Side-chain changes in a minibinder against carbon monoxide dehydrogenase subunit G

Target sequence: MNLESPKVAVDKSAEDTFNFLSDVKNFEKLMPENISKFEVLDTDKFLFALKGMPEIVLKKKEATPNSKIVLGAAGGKLDFSLTADITEIEPNKSEVKLNFSGEFNAMMAMMIKGPINKFLETLATNMPASV

Starting binder sequence: SPKTIVRNALAIALLYMYALSKDPEDEESKKQAREVFKNFVEVAKEYAGGSPQYESYVRLMEYFLKYAIGEIDLEDFKEEIEKLIKEVEQ

Computed backbone of the complex, before any changes:
């Protein structure tokens, strides 16, 4: 299953946007307002929790300079990836699209599609003000 | 907004419930599944209690829990969830 966020424009170069997303601490700035915990565990690994929900640990798995960052769920039963694709539009303007991917059967994919799309939308729409 | 807060929590809860449902005979997985449900209900009551959408979210998670711990089978789960998914997406 693959779900995509809307494309969002950022008033920064692809290099600056890539550098921002490469520092895992910066993902705190993208989180929903009801985040209750955010903790950098390592240079490439962080944890967050929404109020009342279990912790999610993400680890940077792949980075292609100025164009792509892949995070994967780590250290638990969860198995999914979150990818940021960065495209330079102009020297000081880039475009970002988030992708959520994982192995889900058809029933589960149908059930989680809406809520996950909304979560991706939250992350993406917070990006222009944060980068 | 309370609606967005609950929907984001629902996303996390569903991911966990799905992962836990893969081990339906494992007592620790069933314990965690019950805990995820309980905590989601508390979030939903706090931020969106009394709205029709809150009730649909809670019922969706309730049926998922029952499926994940083996109380209902896939056909019963499918029939109820297809209706509730339409309500949740509206």
């Amino acid at each position: 299953m693959n779900l995509e966020s809307p494309k969002v424009a950022v008033d920064k170069s692809a290099e600056d946007t890539f550098n921002f997303l490469s520092d895992v601490k910066n993902f705190e700035k993208l989180m929903p307002e009801n985040i209750s915990k955010f903790e950098v565990l390592d240079t490439d690994k962080f944890l967050f929790a929404l109020k009342g929900m279990p912790e999610i640990v993400l680890k940077k798995k792949e980075a292609t300079p100025n164009s792509k960052i892949v995070l994967g769920a780590a250290g638990g039963k969860l198995d999914f990836s979150l990818t940021a694709d960065i495209t330079e539009i102009e020297p000081n303007k880039s475009e970002v699209k988030l992708n959520f991917s994982g192995e889900f059967n058809a029933m589960m994919a149908m059930m989680i599609k809406g809520p996950i799309n909304k979560f991706l939308e939250t992350l993406a729409t917070n990006m222009p003000a944060s980068v | 907004s309370p609606k967005t807060i609950v929907r984001n929590a629902l996303a996390i809860a569903l991911l966990y419930m799905y992962a836990l449902s893969k081990d339906p005979e494992d007592e620790e997985s069933k314990k965690q599944a019950r805990e995820v449900f309980k905590n989601f209900v508390e979030v939903a009551k706090e931020y969106a209690g009394g709205s029709p959408q809150y009730e649909s979210y809670v019922r969706l998670m309730e049926y998922f829990l029952k499926y994940a711990i083996g109380e209902i089978d896939l056909e019963d789960f499918k029939e109820e969830i297809e209706k509730l998914i339409k309500e949740v997406e509206q």

The site on the target, carbon monoxide dehydrogenase subunit G, was largely hydrophobic. It comprised a helical stretch from Met107 to Thr122, strand residues such as Leu50, Ile56 and Phe100, and loops bearing Met53, Leu78 and Phe104. Target Lys51, Lys77 and Lys118 added positive charge. The 90-residue binder laid helix 1 across this surface, with helix 2 against the loops and helices 3 and 4 against the target's helical methionines. All structures and outcomes described here were computed, and none was measured. Each variant was compared with the parent, the best design up to that point.

Aspartate in place of binder Arg7 was predicted to make no appreciable difference. The arginine, on helix 1, lay against target Lys118, bringing like charges together. Aspartate kept the contact without that repulsion, but binder Lys3 now approached Lys118, which may have offset any benefit. The parent was retained.

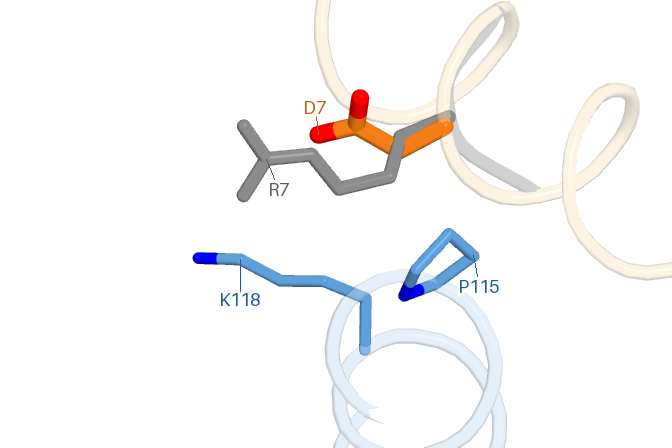
Aspartate (orange) in place of binder Arg7 (gray), with target Pro115 and Lys118 in blue. Each close-up shows one of several predicted models, with close polar atoms joined by dashes; the text counts only contacts that most of the models share.

Tryptophan in place of binder Val43 was expected to hurt and was not kept. The helix 2 valine only grazed target Lys51, Gly52 and Met53, whereas tryptophan pressed against Asn34 and Lys51. Binder Asn8 also gained hydrogen bonds to target Thr122 and the Phe119 backbone. These added contacts did not explain the setback, although the bulky ring may have disturbed the binder's seating.

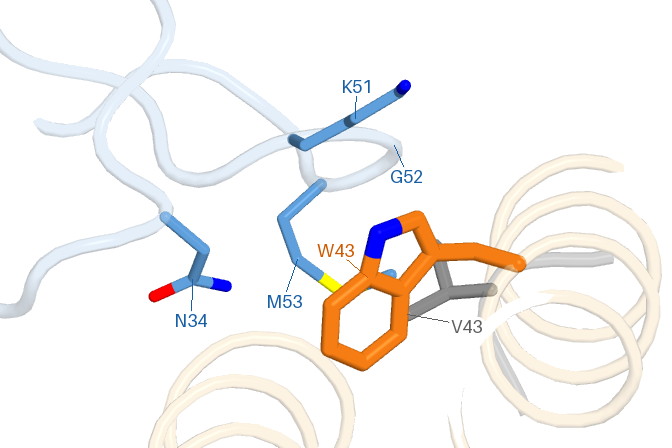
Tryptophan in place of binder Val43, with target Asn34, Lys51, Gly52 and Met53.

Glutamine in place of binder Leu20 was predicted to be harmless, though no improvement. This helix 1 position lost most of its contact with target Lys77, while binder Ala19 took over from Tyr16 against target Leu78. The leucine's packing thus appeared dispensable, and the parent stayed as it was.

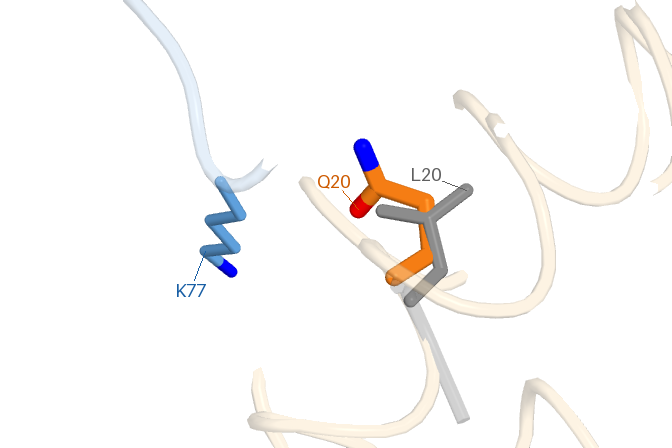
Glutamine in place of binder Leu20, with target Lys77.

Tryptophan in place of binder Leu15 was predicted to be very harmful. From helix 1, leucine fitted against target Phe100, Phe104 and Ile116. Tryptophan kept the phenylalanine contacts but reached Leu78 and Phe80 instead of Ile116. Elsewhere, binder Ala9 and Phe40 left target Met53, and binder Leu14 left target Met111. The ring was probably too large for this hydrophobic pocket and displaced the surrounding interface. Leucine was retained.

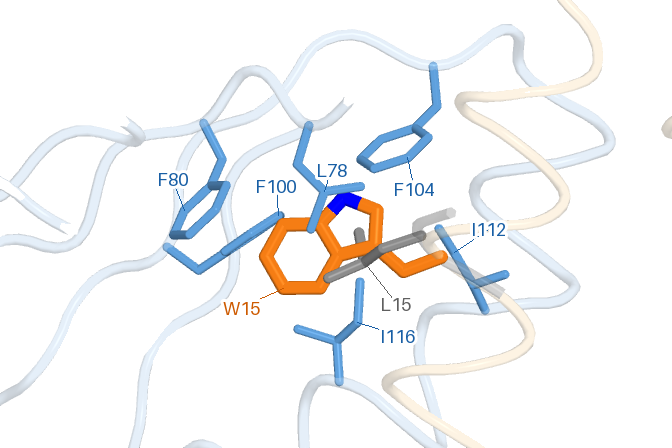
Tryptophan in place of binder Leu15, with target Leu78, Phe80, Phe100, Phe104, Ile112 and Ile116.

With tryptophan in place of binder Ser29, predicted binding was about the same. The helix 2 serine had donated or accepted a hydrogen bond at target Lys77, and tryptophan rested against that residue instead. Lysine has both a charged tip and a hydrocarbon stem, so one kind of contact may have substituted for the other. The change was not adopted.

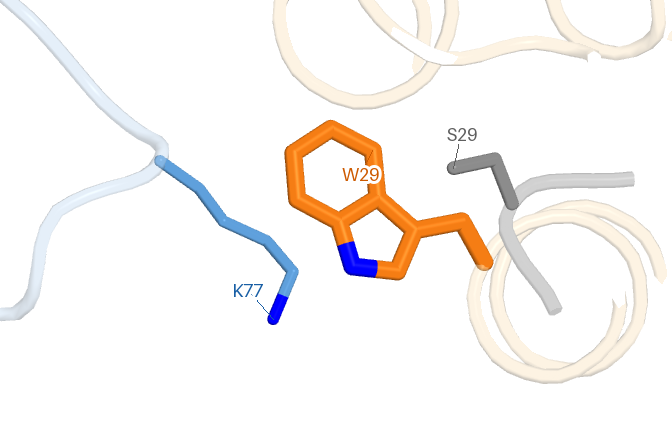
Tryptophan in place of binder Ser29, with target Lys77.

Tyrosine in place of binder Ile12 was expected neither to help nor to hurt. It preserved the contacts of this helix 1 position with target Leu50, Met53 and Ile56, extended the packing, and hydrogen-bonded to the backbone of Phe48, Pro54 and Ile56. However, binder Leu14 parted from target Pro115, and binder Leu15 from target Ile116. Gains on one side of the helix may have balanced losses on the other, and isoleucine stayed.

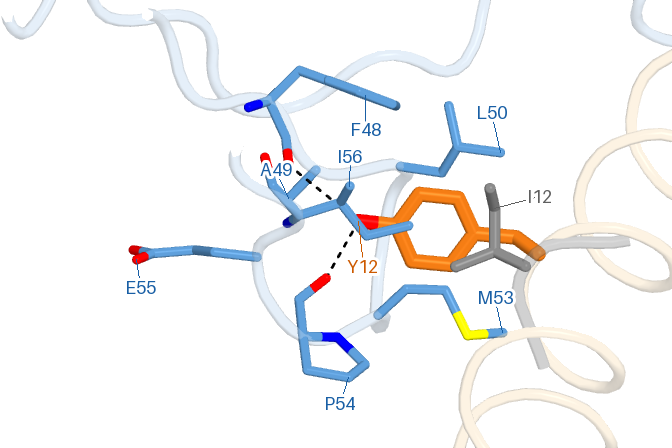
Tyrosine in place of binder Ile12, with target Phe48, Leu50, Met53, Pro54 and Ile56.

Aspartate in place of binder Ala9 was predicted to be harmful and was set aside. Both side chains met target Met53 from helix 1. Aspartate added a hydrogen bond to target Asn34, while the bond between binder Tyr47 and target Lys51 disappeared. Shielding a carboxylate from water beside a methionine probably cost more than the new bond returned.

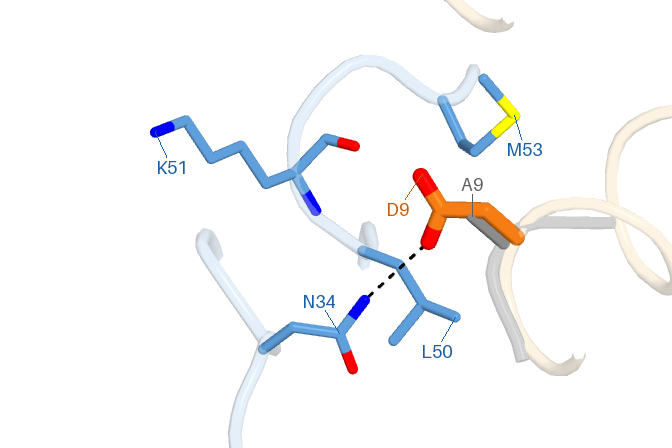
Aspartate in place of binder Ala9, with target Asn34, Leu50, Lys51 and Met53.

Valine in place of binder Ile85 was expected to help, and this variant became the parent. On helix 4, isoleucine had touched target Met110 and Met111, while the shorter valine reached only Met111. Binder Phe77 also lost contact with that methionine. These losses did not explain the gain, though a smaller hydrophobic side chain may have let the helix settle more comfortably.

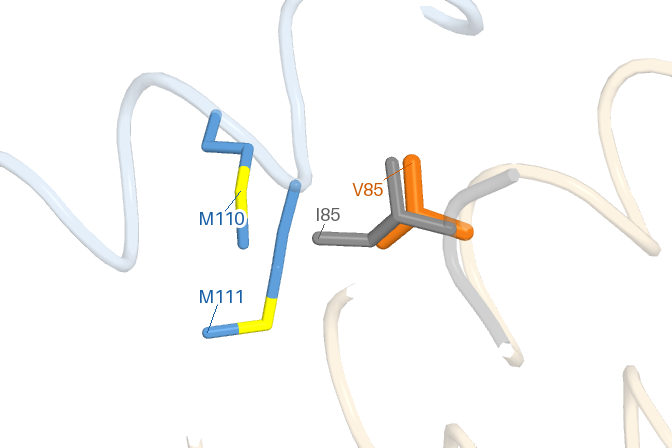
Valine in place of binder Ile85, with target Met110 and Met111.

Asparagine in place of binder Glu89 was predicted to be neutral and was not carried forward. In the new parent, this glutamate near the end of helix 4 only skirted target Gly114 and Pro115, and asparagine did the same. Binder Phe77 regained target Met107 and Met111 without evident benefit.

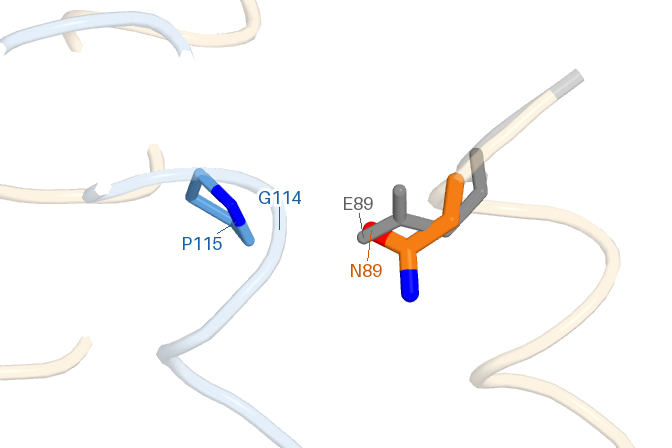
Asparagine in place of binder Glu89, with target Gly114 and Pro115.

Leucine in place of binder Glu89 also left predicted binding essentially unchanged. Unlike glutamate, it sat closely against target Gly114 and Pro115. Since acidic, neutral polar and hydrophobic side chains fared alike, the position seemed to contribute little, and glutamate remained.

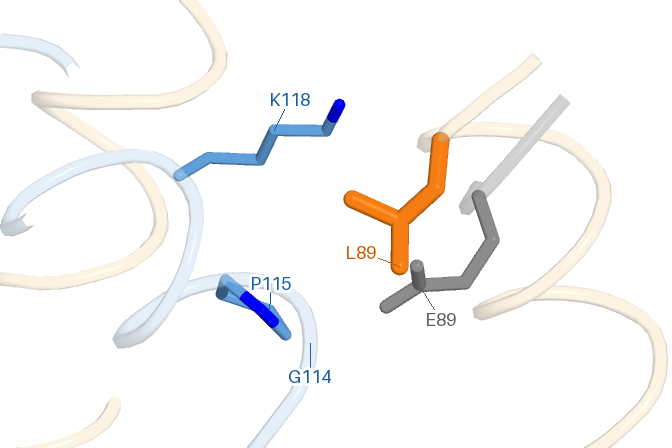
Leucine in place of binder Glu89, with target Gly114, Pro115 and Lys118.

Isoleucine in place of binder Glu75 was predicted to be harmless but offered no advantage. The helix 4 glutamate had only brushed target Met107, and isoleucine made no consistent contact with the target. The added hydrophobic surface apparently found no partner, and the parent stood.

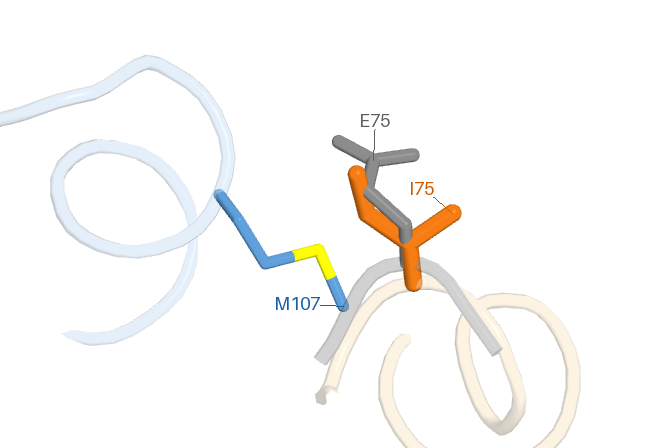
Isoleucine in place of binder Glu75, with target Met107.

Serine in place of binder Arg7 was predicted to be helpful and joined Val85 in the parent. Like arginine, serine lay against target Lys118. Farther away, binder Tyr18 gained a hydrogen bond to the backbone of target Asn105, and binder Glu75 and Ile81 met target Met107 and Met110, respectively. Aspartate had brought no gain on the earlier parent, so removing positive charge was probably not the whole explanation. A small, uncharged side chain may have suited this position better.

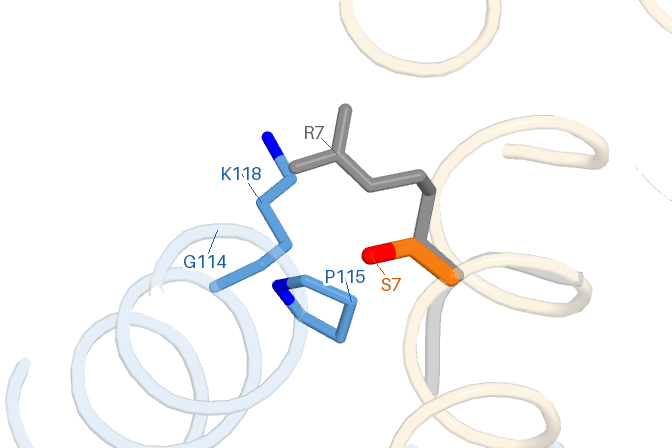
Serine in place of binder Arg7, with target Gly114, Pro115 and Lys118.

Aspartate in place of binder Glu82 was expected to hurt. Glutamate reached from helix 4 to target Met110, whereas aspartate, a methylene shorter, had no stable target contact. The hydrogen bond from binder Tyr18 to target Asn105 was also lost, as was the contact of binder Glu75 with target Met107. With charge unchanged, shorter reach or aspartate's poorer fit to a helix was a plausible cause. Glutamate was kept.

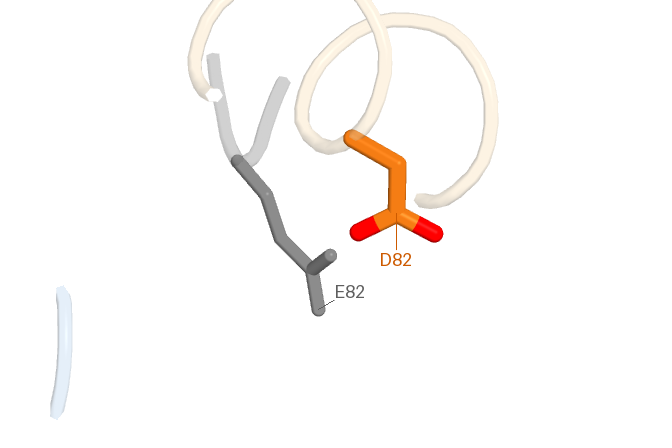
Aspartate in place of binder Glu82, with the old binder overlaid on the new pose and no target residue near enough to draw.

Alanine in place of binder Asn8 had little predicted effect and was not adopted. The helix 1 asparagine had rested against target Pro32 and Phe119, while alanine made only glancing contact with Leu50. Those asparagine contacts seemed to add little.

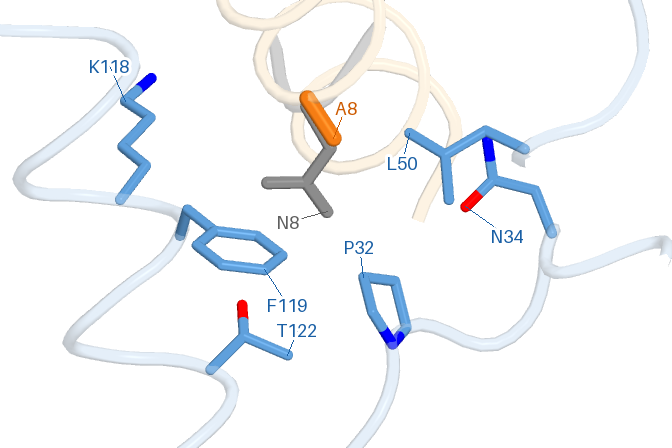
Alanine in place of binder Asn8, with target Pro32, Asn34, Leu50, Lys118, Phe119 and Thr122.

Glycine in place of binder Asn8 was likewise predicted to be harmless. It too gave up target Pro32 and Phe119 and scarcely reached Leu50, with no contacts altered elsewhere. Tolerance of glycine, which usually weakens helices, reinforced the inference that this side chain was dispensable. The parent kept asparagine.

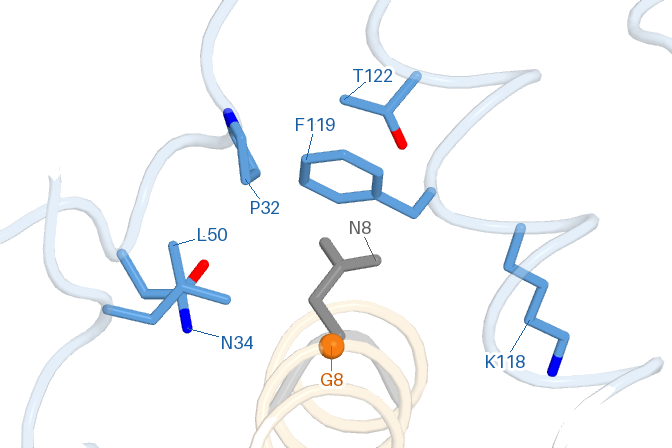
Glycine in place of binder Asn8, with target Pro32, Asn34, Leu50, Lys118, Phe119 and Thr122.

Phenylalanine in place of binder Leu60 was predicted to be harmful and was dropped. Either side chain contacted target Met111 from helix 3, but the surrounding packing shifted. Despite new contacts elsewhere, binder Leu14, Leu15 and Ala19 lost target Met111, Ile112 and Leu78, respectively. The larger, rigid ring may have crowded Met111 at the expense of helix 1.

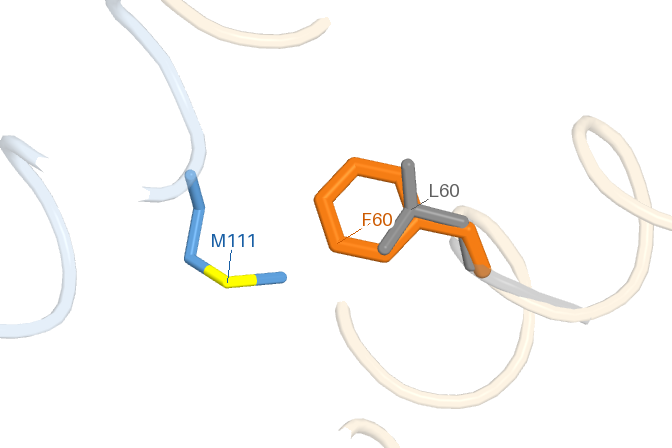
Phenylalanine in place of binder Leu60, with target Met111.

Alanine in place of binder Phe64 was expected to help and was carried forward. The helix 3 phenylalanine had lain against target Met108 and Met111, while alanine hardly reached Met111. Binder Tyr67 now met Met108 and binder Leu74 met Met111. Binder Val36 also gained target Pro54, although binder Tyr18 lost its hydrogen bond to target Asn105. Removing the ring may have made room for neighbouring side chains to close around the methionines.

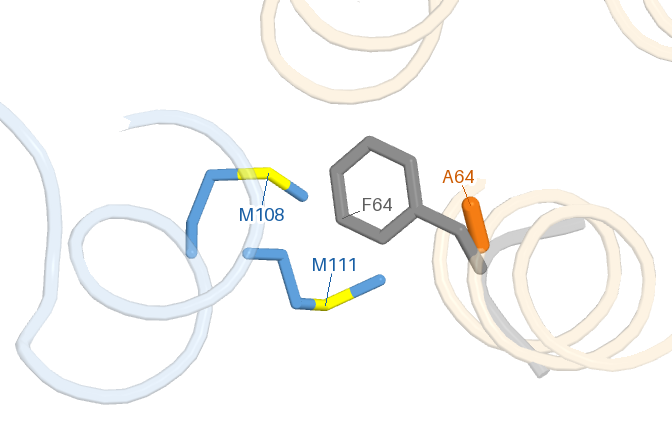
Alanine in place of binder Phe64, with target Met108 and Met111.

The best design overall combined serine in place of Arg7, alanine in place of Phe64 and valine in place of Ile85. It was predicted to be a far better binder than the starting design, and its interface was modelled with confidence.

Final binder sequence: SPKTIVSNALAIALLYMYALSKDPEDEESKKQAREVFKNFVEVAKEYAGGSPQYESYVRLMEYALKYAIGEIDLEDFKEEIEKLVKEVEQ

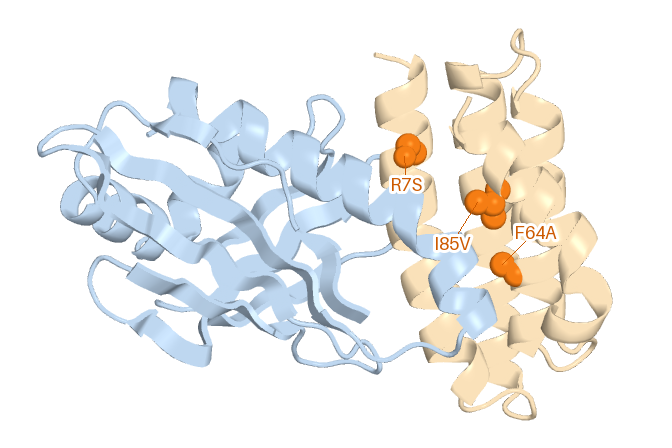
The whole final complex, with the target in pale blue, the binder in pale orange and the side chains that differ from the start as orange spheres.

Taken together, the predictions favored an interface carried by the hydrophobic face of binder helix 1. Ile12 lay against target Leu50, Met53 and Ile56, Leu14 against target Met111 and Ile112, and Leu15 among target Phe80, Phe100 and Phe104, with binder Tyr16 and Tyr18 extending the packing. Position 15 favored leucine over a much larger ring and position 9 favored alanine over an acid, while position 12 accepted either isoleucine or tyrosine. Around this core, small, neutral serine was preferred at position 7, beside target Lys118. Binder Asp23 and Glu46 formed salt bridges with target Lys77 and Lys51, although no variant tested their contribution.

Against the target's helical methionines, the predictions favored modestly sized nonpolar side chains: leucine at binder position 60, alanine at 64 and valine at 85. They also preferred a glutamate at 82, long enough to reach target Met110. Binder positions 8, 20, 29, 75 and 89 were indifferent to the replacements tried. The changes to avoid were added aromatic bulk at 15, 43 or 60, a negative charge at 9 and a shorter acid at 82. Extra contacts alone were a poor guide to predicted binding, since every change carried forward made a side chain smaller.